# Reshaping a nanobody against a Methanosarcina nucleotidyltransferase

The target is a nucleotidyltransferase from Methanosarcina: MILLDTIESCERFIEGMDFDEFVSDEKNTFVLRHPLKIIGEAVKHIPDEIRKEYISAPWRKISGTCDVMMIHAYFGVDLDVVWKTANERLPELKKDIEKILKEKNLY

The starting nanobody, numbered sequentially along its chain: QVQLVESGGGLVQAGDSLRLSCAASGLTISNYDLGWFRQAPGREREFVASILSHEGITYGTDSVKGRFAISRDNAKNTMYLQMNSLKPEDTAVYYCAAALIEDDGYPLRYWGQGTQVTVSS

In silico complex, binder last:
Amino acid sequence: MILLDTIESCERFIEGMDFDEFVSDEKNTFVLRHPLKIIGEAVKHIPDEIRKEYISAPWRKISGTCDVMMIHAYFGVDLDVVWKTANERLPELKKDIEKILKEKNLY
Amino acid sequence: QVQLVESGGGLVQAGDSLRLSCAASGLTISNYDLGWFRQAPGREREFVASILSHEGITYGTDSVKGRFAISRDNAKNTMYLQMNSLKPEDTAVYYCAAALIEDDGYPLRYWGQGTQVTVSS
Repeated sequence: MILLDTIESCERFIEGMDFDEFVSDEKNTFVLRHPLKIIGEAVKHIPDEIRKEYISAPWRKISGTCDVMMIHAYFGVDLDVVWKTANERLPELKKDIEKILKEKNLY
Repeated sequence: QVQLVESGGGLVQAGDSLRLSCAASGLTISNYDLGWFRQAPGREREFVASILSHEGITYGTDSVKGRFAISRDNAKNTMYLQMNSLKPEDTAVYYCAAALIEDDGYPLRYWGQGTQVTVSS
């Protein structure tokens, strides 16, 4: 699944890195803009039947957050929030998506 | 030298409209990804709206959605932010920005000096 693969790529990129290392090279922030764009687009294309079954999930807010973080990463703004998105929120999203796939038997 | 110059800011009342302009020199805006950001006193600079040039896609933050519209005029080398139904919480310095990726993978980023928008109740 492209969404899960892209989240895992973010995890591998930042593995062993802390925030100070992340901001020390502008290339790090720019690298993250691409997977954030892919994740935001992938969330928008989740099938309507899944969206209807899990209607309590804030699908629009999830994709909107990824779009904003992609823009922040691209322009080098609010990098602590970009870092928290990659380091904390994306792993949480991955767990949520894996739970849905397991419940639907869609691996 | 690359220069981005914002204009069109000012003091207005809640409910008013303003149009901000960002005139560029030393770069061709159609080759760049473009954005508007704002910074209120004591707050971090935050995203408002952007045009990703190669994709033609516009983005906007939720707090301004439906009220602000970003646009560009490539012939005038100028980007705009149309701000409608202004609220006191929109009070900030507004900055335009341009960015692209160089061949070595590093970003090239330019910022204007900002224009003040003050919305009184």

Every structure and effect described here is a computed prediction, not a measurement.

## CDR2 and the neighboring loops

With the replacement L52Y in the starting binder, affinity for the target will probably decrease. L52, in CDR2, has no consistent contact to lose, yet with tyrosine there the complex cannot be modelled reliably. The contacts do not show why, and the starting design remains the current lead.

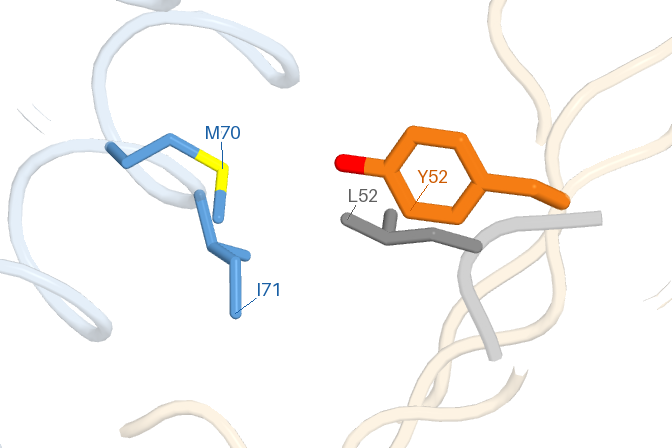
L52Y near target M70 and I71, with the old side chain gray, the new one orange and target residues blue. Each close-up shows one of several predicted models, with close polar atoms joined by dashes; a bond that most other predictions lack is treated as absent in the text.

When D33N, E55S and R109I are introduced together, predicted binding is weakened. In the current lead, D33 in CDR1 hydrogen-bonds to target Y74, E55 in CDR2 forms a salt bridge with target K37, and R109 in CDR3 hydrogen-bonds to target T29 and the backbone of A73 and Y74. Isoleucine cannot supply arginine's side-chain bonds, but the candidate has no dependable structure and any of the three replacements could be responsible.

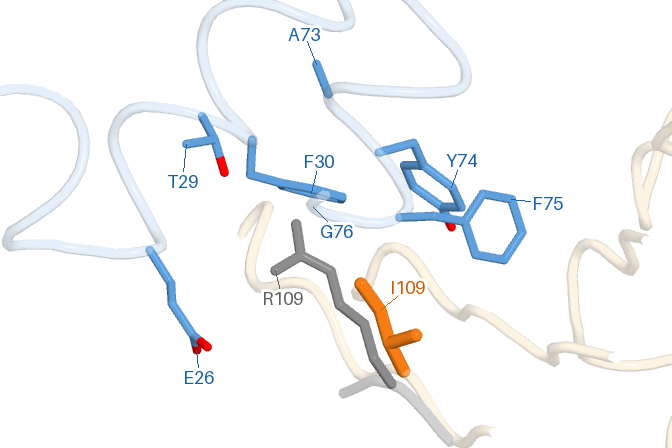
R109I, overlaid on the earlier pose, with target E26, T29, F30 and A73 through G76.

The computed effect of D33I, L52F and E55D is favorable. Binder I33 gives up the hydrogen bond to target Y74 and packs against both Y74 and F75, while F52 reaches target M70, I71 and Y74. The shorter D55 loses the salt bridge, and binder A99 loses touch with Y74. Added hydrophobic packing appears to outweigh these losses, and all three replacements enter the current lead. Phenylalanine may suit this nonpolar patch better than tyrosine because it has no hydroxyl to bury, though the two are tested in different backgrounds.

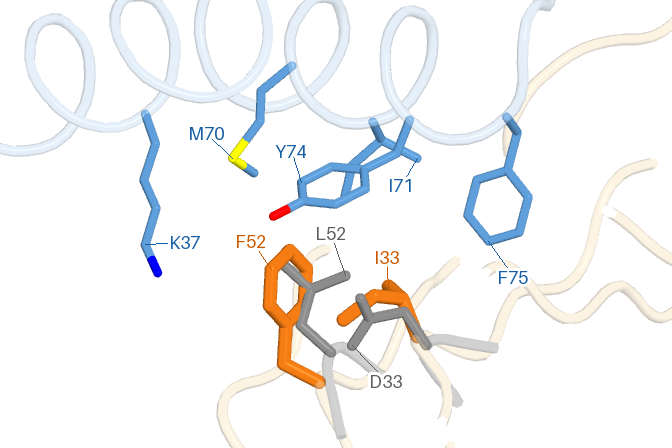
L52F and D33I with target K37, M70, I71, Y74 and F75.

If you make F52V in this binder, predicted binding goes down. Valine is hydrophobic too, but it loses the ring's contacts with target M70, I71 and Y74. This single replacement suggests that position 52 needs reach as well as nonpolar character, and F52 stays.

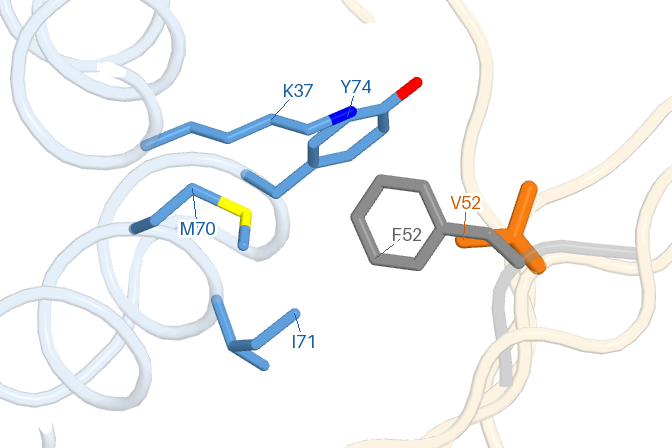
F52V with target K37, M70, I71 and Y74.

## CDR3 and the flanking CDRs

In the event of G105F with R109M, affinity will probably fall sharply. Binder G105 only grazes target K27 and F30, whereas R109 now forms a salt bridge with target E26, hydrogen-bonds to the backbone of A73, Y74 and F75, and rests against F75. Methionine keeps much of arginine's length without its charge or hydrogen-bond donors, and a ring replacing glycine may distort CDR3. No reliable complex emerges to separate these explanations.

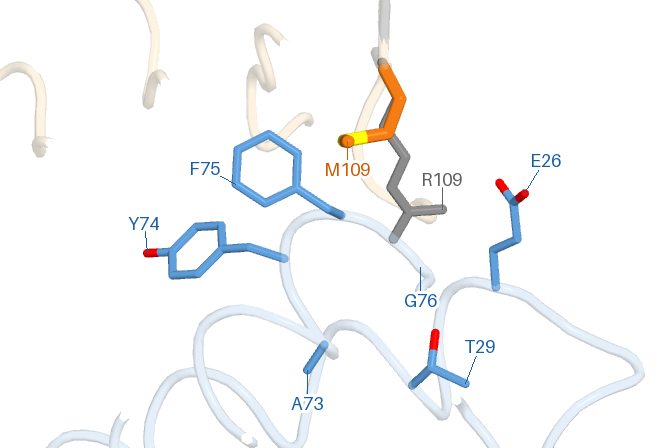
R109M, overlaid on the earlier pose, with target E26, T29 and A73 through G76.

When Y59R and A99S enter the current lead, modelled binding is greatly weakened. Y59 in CDR2 lies against target D67, M70 and I71, and A99 in CDR3 against target F75. Both replacements put more polar groups at packing sites, which may be why the candidate has no convincing placement on the target.

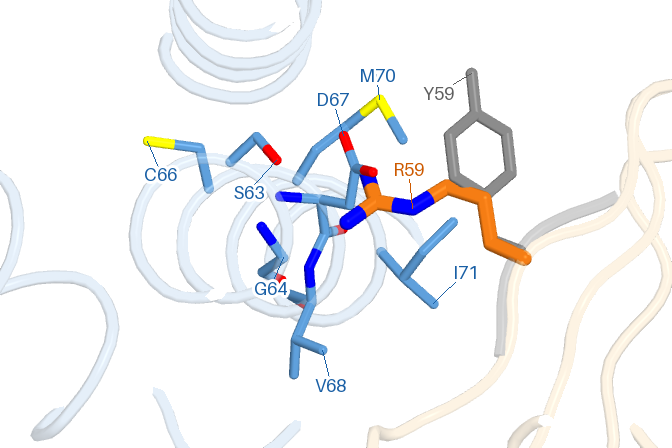
Y59R, overlaid on the earlier pose, with target residues including D67, V68, M70 and I71.

The predicted effect of F52R, I101S and Y106L is unfavorable. Binder R52 trades aromatic packing for a positive charge near target K37, which is also positive. In CDR3, S101 exchanges packing on target F30 and Y74 for a backbone hydrogen bond to Y74, and L106 touches target E26, K27 and F30 but lacks tyrosine's hydrogen bond to D25. Elsewhere, binder F47 gains target H72 and binder P107 loses E26. The new contacts seem not to repay the losses and the likely repulsion.

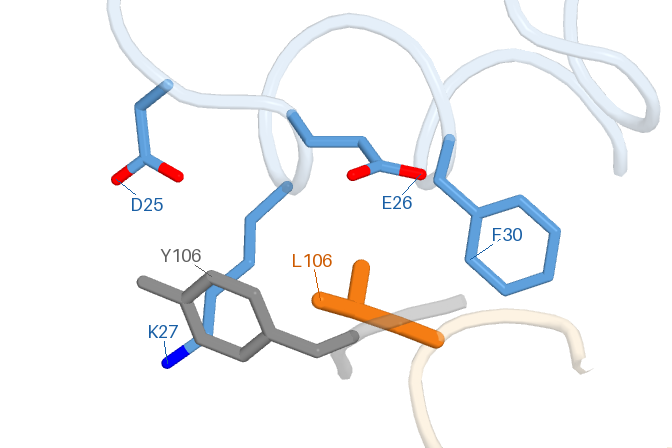
Y106L with target D25, E26, K27 and F30.

If you make G35I, I101M and P107K, predicted binding drops steeply. G35 in CDR1 lies at the edge of target F75, where there may be little room for a branched side chain. Binder I101 packs against target F30 and Y74, and P107 against E26. Losing proline could also loosen CDR3, but the candidate's structure is too uncertain to single out a cause.

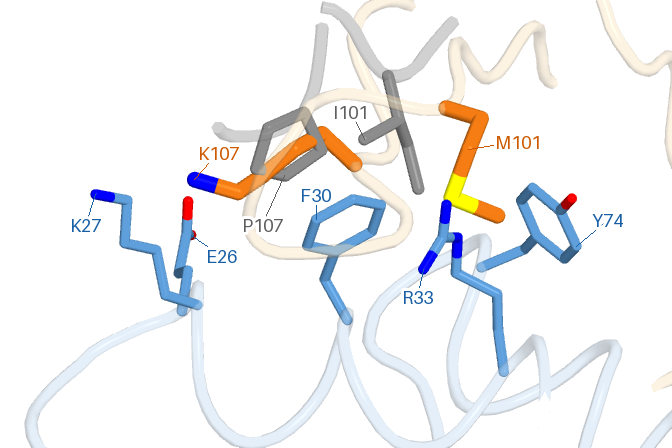
I101M and P107K, overlaid on the earlier pose, with target E26, K27, F30, R33 and Y74.

With S50F, F52E and P107K, affinity will probably decrease greatly. Binder S50 only brushes target I71 and F75, so a ring there may crowd them. F52E puts a charge where a ring meets target M70, I71 and Y74, and P107K again removes the proline beside target E26. These remain possible explanations, since no trustworthy complex is predicted.

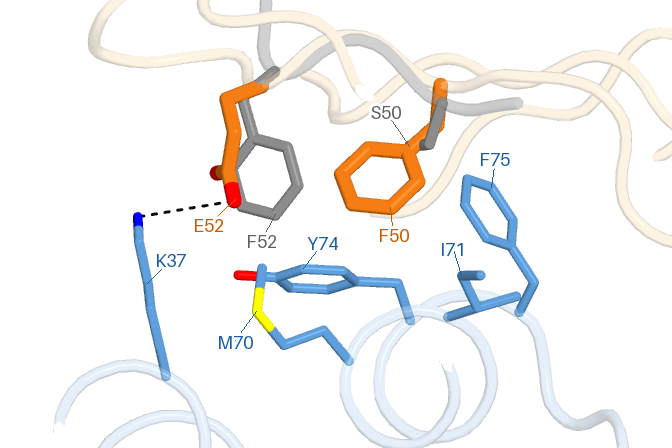
F52E and S50F with target K37, M70, I71, Y74 and F75.

When L100R alone is introduced, predicted binding is left essentially unchanged. Neither leucine nor arginine at this CDR3 position holds a contact with the target, which probably explains the tolerance. The current lead keeps L100.

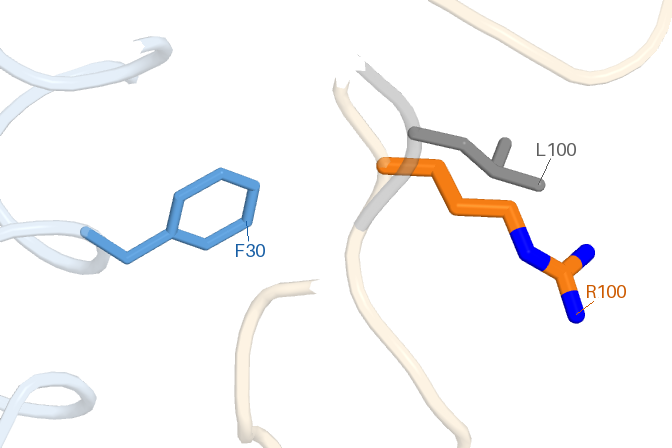
L100R with target F30.

## Side chains around target D67 to F75

The computed effect of Y59A is unfavorable. Alanine loses the tyrosine's packing against target D67, M70 and I71, and binder framework residue F47 also loses target V68. The ring therefore seems both to cover this helix and to support a neighboring contact.

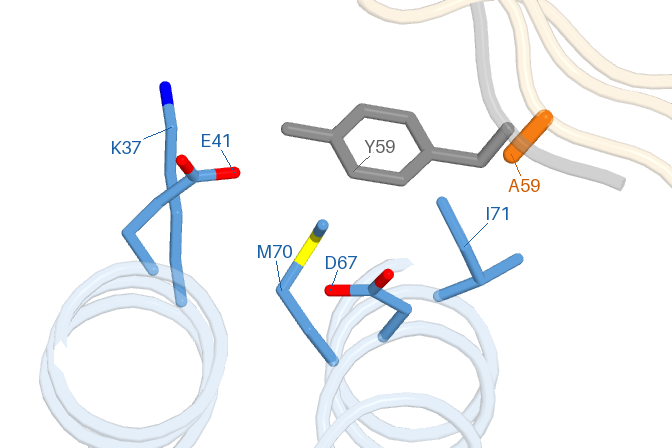
Y59A with target K37, E41, D67, M70 and I71.

If you make Y59G, predicted binding goes down a long way. Glycine removes the same ring, and this time the complex cannot be modelled with confidence. Extra backbone flexibility may explain why it fares worse than alanine. Y59 stays.

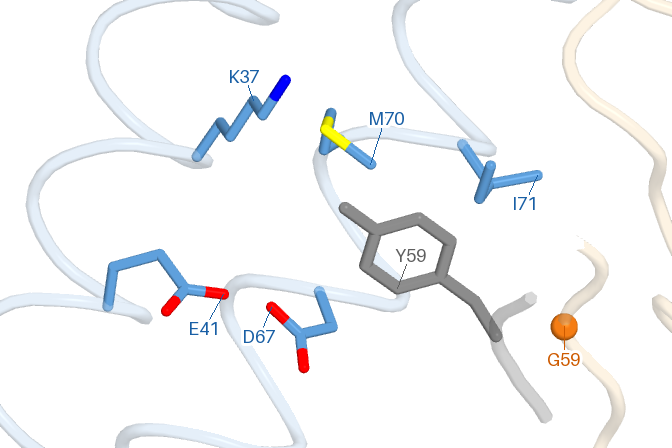
Y59G with target K37, E41, D67, M70 and I71.

In the event of A98D with Y106F, affinity will probably fall sharply. Binder A98 sits just within reach of target F75, a nonpolar neighbor for a new negative charge. Binder Y106 lies against target K27 and hydrogen-bonds to D25, and phenylalanine lacks the hydroxyl for such a bond. Either replacement could matter, and no reliable structure distinguishes them.

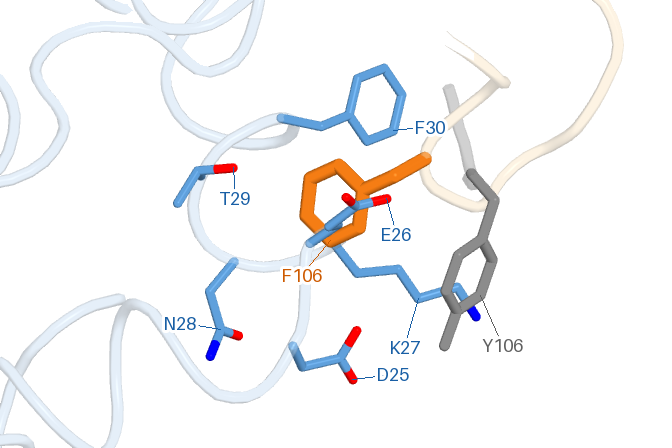
Y106F, overlaid on the earlier pose, with target D25 through F30.

When G35D and F52T are introduced, modelled binding is greatly weakened and the binder's placement becomes uncertain. Aspartate at binder position 35 would bring a charge next to target F75. Threonine is about the size of valine, so it probably cannot replace F52's packing on target M70, I71 and Y74 either. The current lead is unchanged.

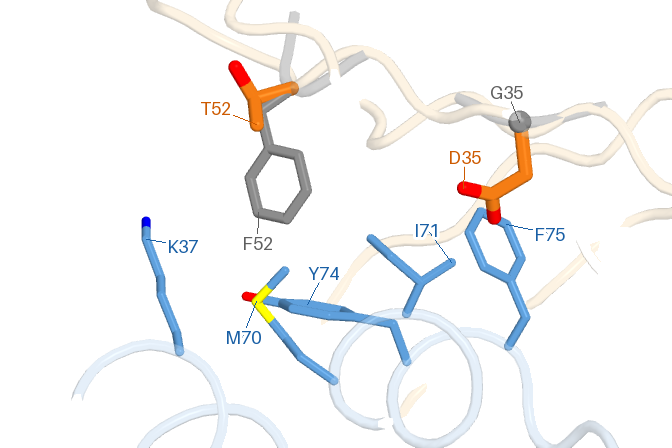
F52T and G35D, overlaid on the earlier pose, with target K37, M70, I71, Y74 and F75.

## CDR3 opposite target D25 to R33

The predicted effect of Y106W is strongly unfavorable. Tyrosine hydrogen-bonds to target D25 while lying against K27, whereas tryptophan yields no dependable complex. Its larger ring and differently placed donor may not fit, which suggests that aromatic character alone is not enough here.

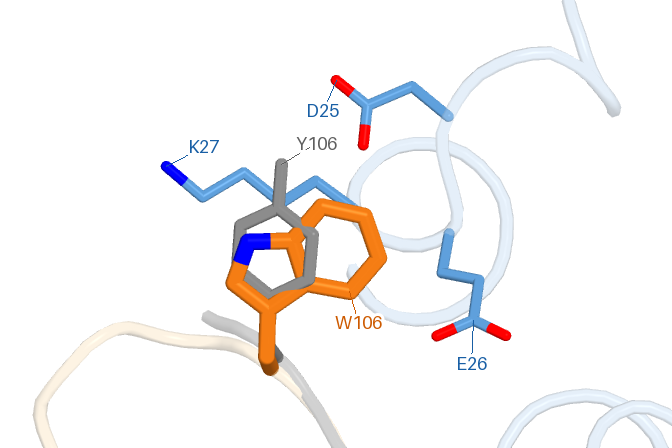
Y106W, overlaid on the earlier pose, with target D25, E26 and K27.

If you make I101E, predicted binding goes up. Glutamate gives up isoleucine's contact with target Y74, but still packs against F30 and adds a salt bridge to target R33. Its methylene groups can lie along the ring while its carboxylate meets the arginine, a likely reason for the gain. E101 joins the current lead.

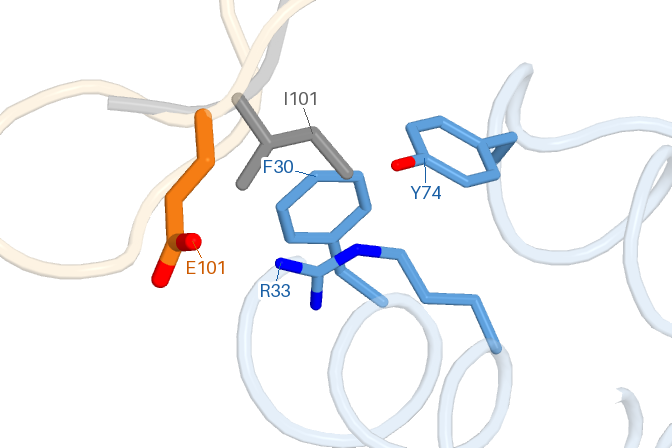
I101E with target F30, R33 and Y74.

With S53A and L100R, affinity will probably increase. Binder position 53 in CDR2 has no consistent target contact before or after, and position 100 only grazes target F30 with either side chain, so the contacts do not explain the gain. L100R was neutral in an earlier lead, but S53A is never tested alone, leaving the credit uncertain. Both are carried forward.

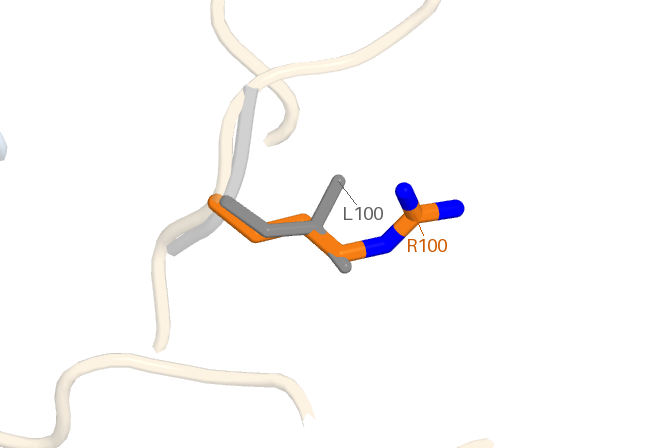
L100R, with no target residue near enough to be drawn.

When E101R and Y106E are introduced, predicted binding is greatly weakened. Binder R101 still touches target F30, but faces target R33 with a like charge in place of the salt bridge. Binder E106 keeps contact with target K27, but loses the hydrogen bond and puts a negative charge beside target D25 and E26. Binder R109 also loses its bonds to E26 and the F75 backbone, though it gains one to target T29. Repulsion at both sites is a plausible cause, and neither replacement is kept.

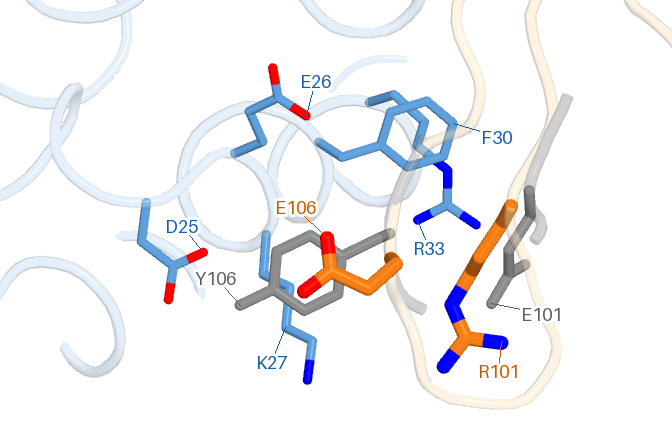
Y106E and E101R with target D25, E26, K27, F30 and R33.

## The interface as a whole

The best design carries D33I, L52F, S53A, E55D, L100R and I101E. It is predicted to bind far better than the starting nanobody, with moderate confidence in the modelled interface.

Its sequence is: QVQLVESGGGLVQAGDSLRLSCAASGLTISNYILGWFRQAPGREREFVASIFAHDGITYGTDSVKGRFAISRDNAKNTMYLQMNSLKPEDTAVYYCAAAREEDDGYPLRYWGQGTQVTVSS

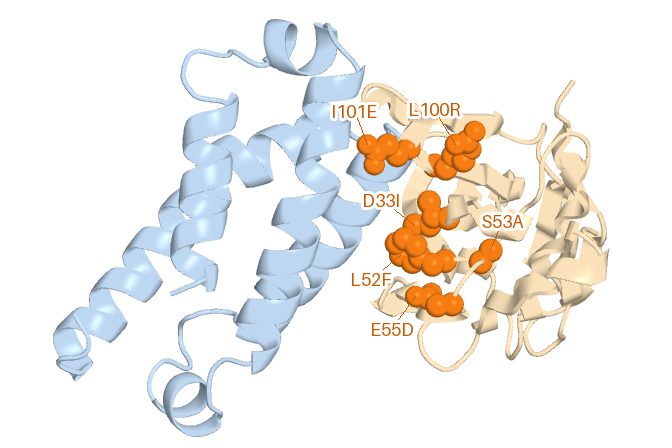
The final complex, with the target pale blue, the binder pale orange and side chains that differ from the start as orange spheres.

The predictions favor hydrophobic cover for the target's V68 to V77 stretch. Binder I33, F37, A97, A99 and W111 gather around target F75, while F47 and Y59 cover the helix around I71. A large ring suits binder position 59, and phenylalanine suits position 52, although its packing narrows to target Y74 in the final model.

In CDR3, the predictions favor matched polar groups: glutamate at 101 for target R33, tyrosine at 106 for target D25, and arginine at 109 for target E26 and the A73 to F75 backbone. The case for R109 rests on its contacts and on candidates with several replacements. Position 100 accepts leucine or arginine, and the salt bridge from position 55 appears dispensable when packing improves.

The predictions argue against shrinking binder positions 52 or 59, putting tyrosine at 52 in the starting binder, or enlarging 106 to tryptophan. More tentatively, because these replacements come in combinations, they also disfavor bulk or charge at the small binder residues 35, 50 and 98 beside target F75, positive charges facing target R33 or K37, and a negative charge facing target D25 and E26.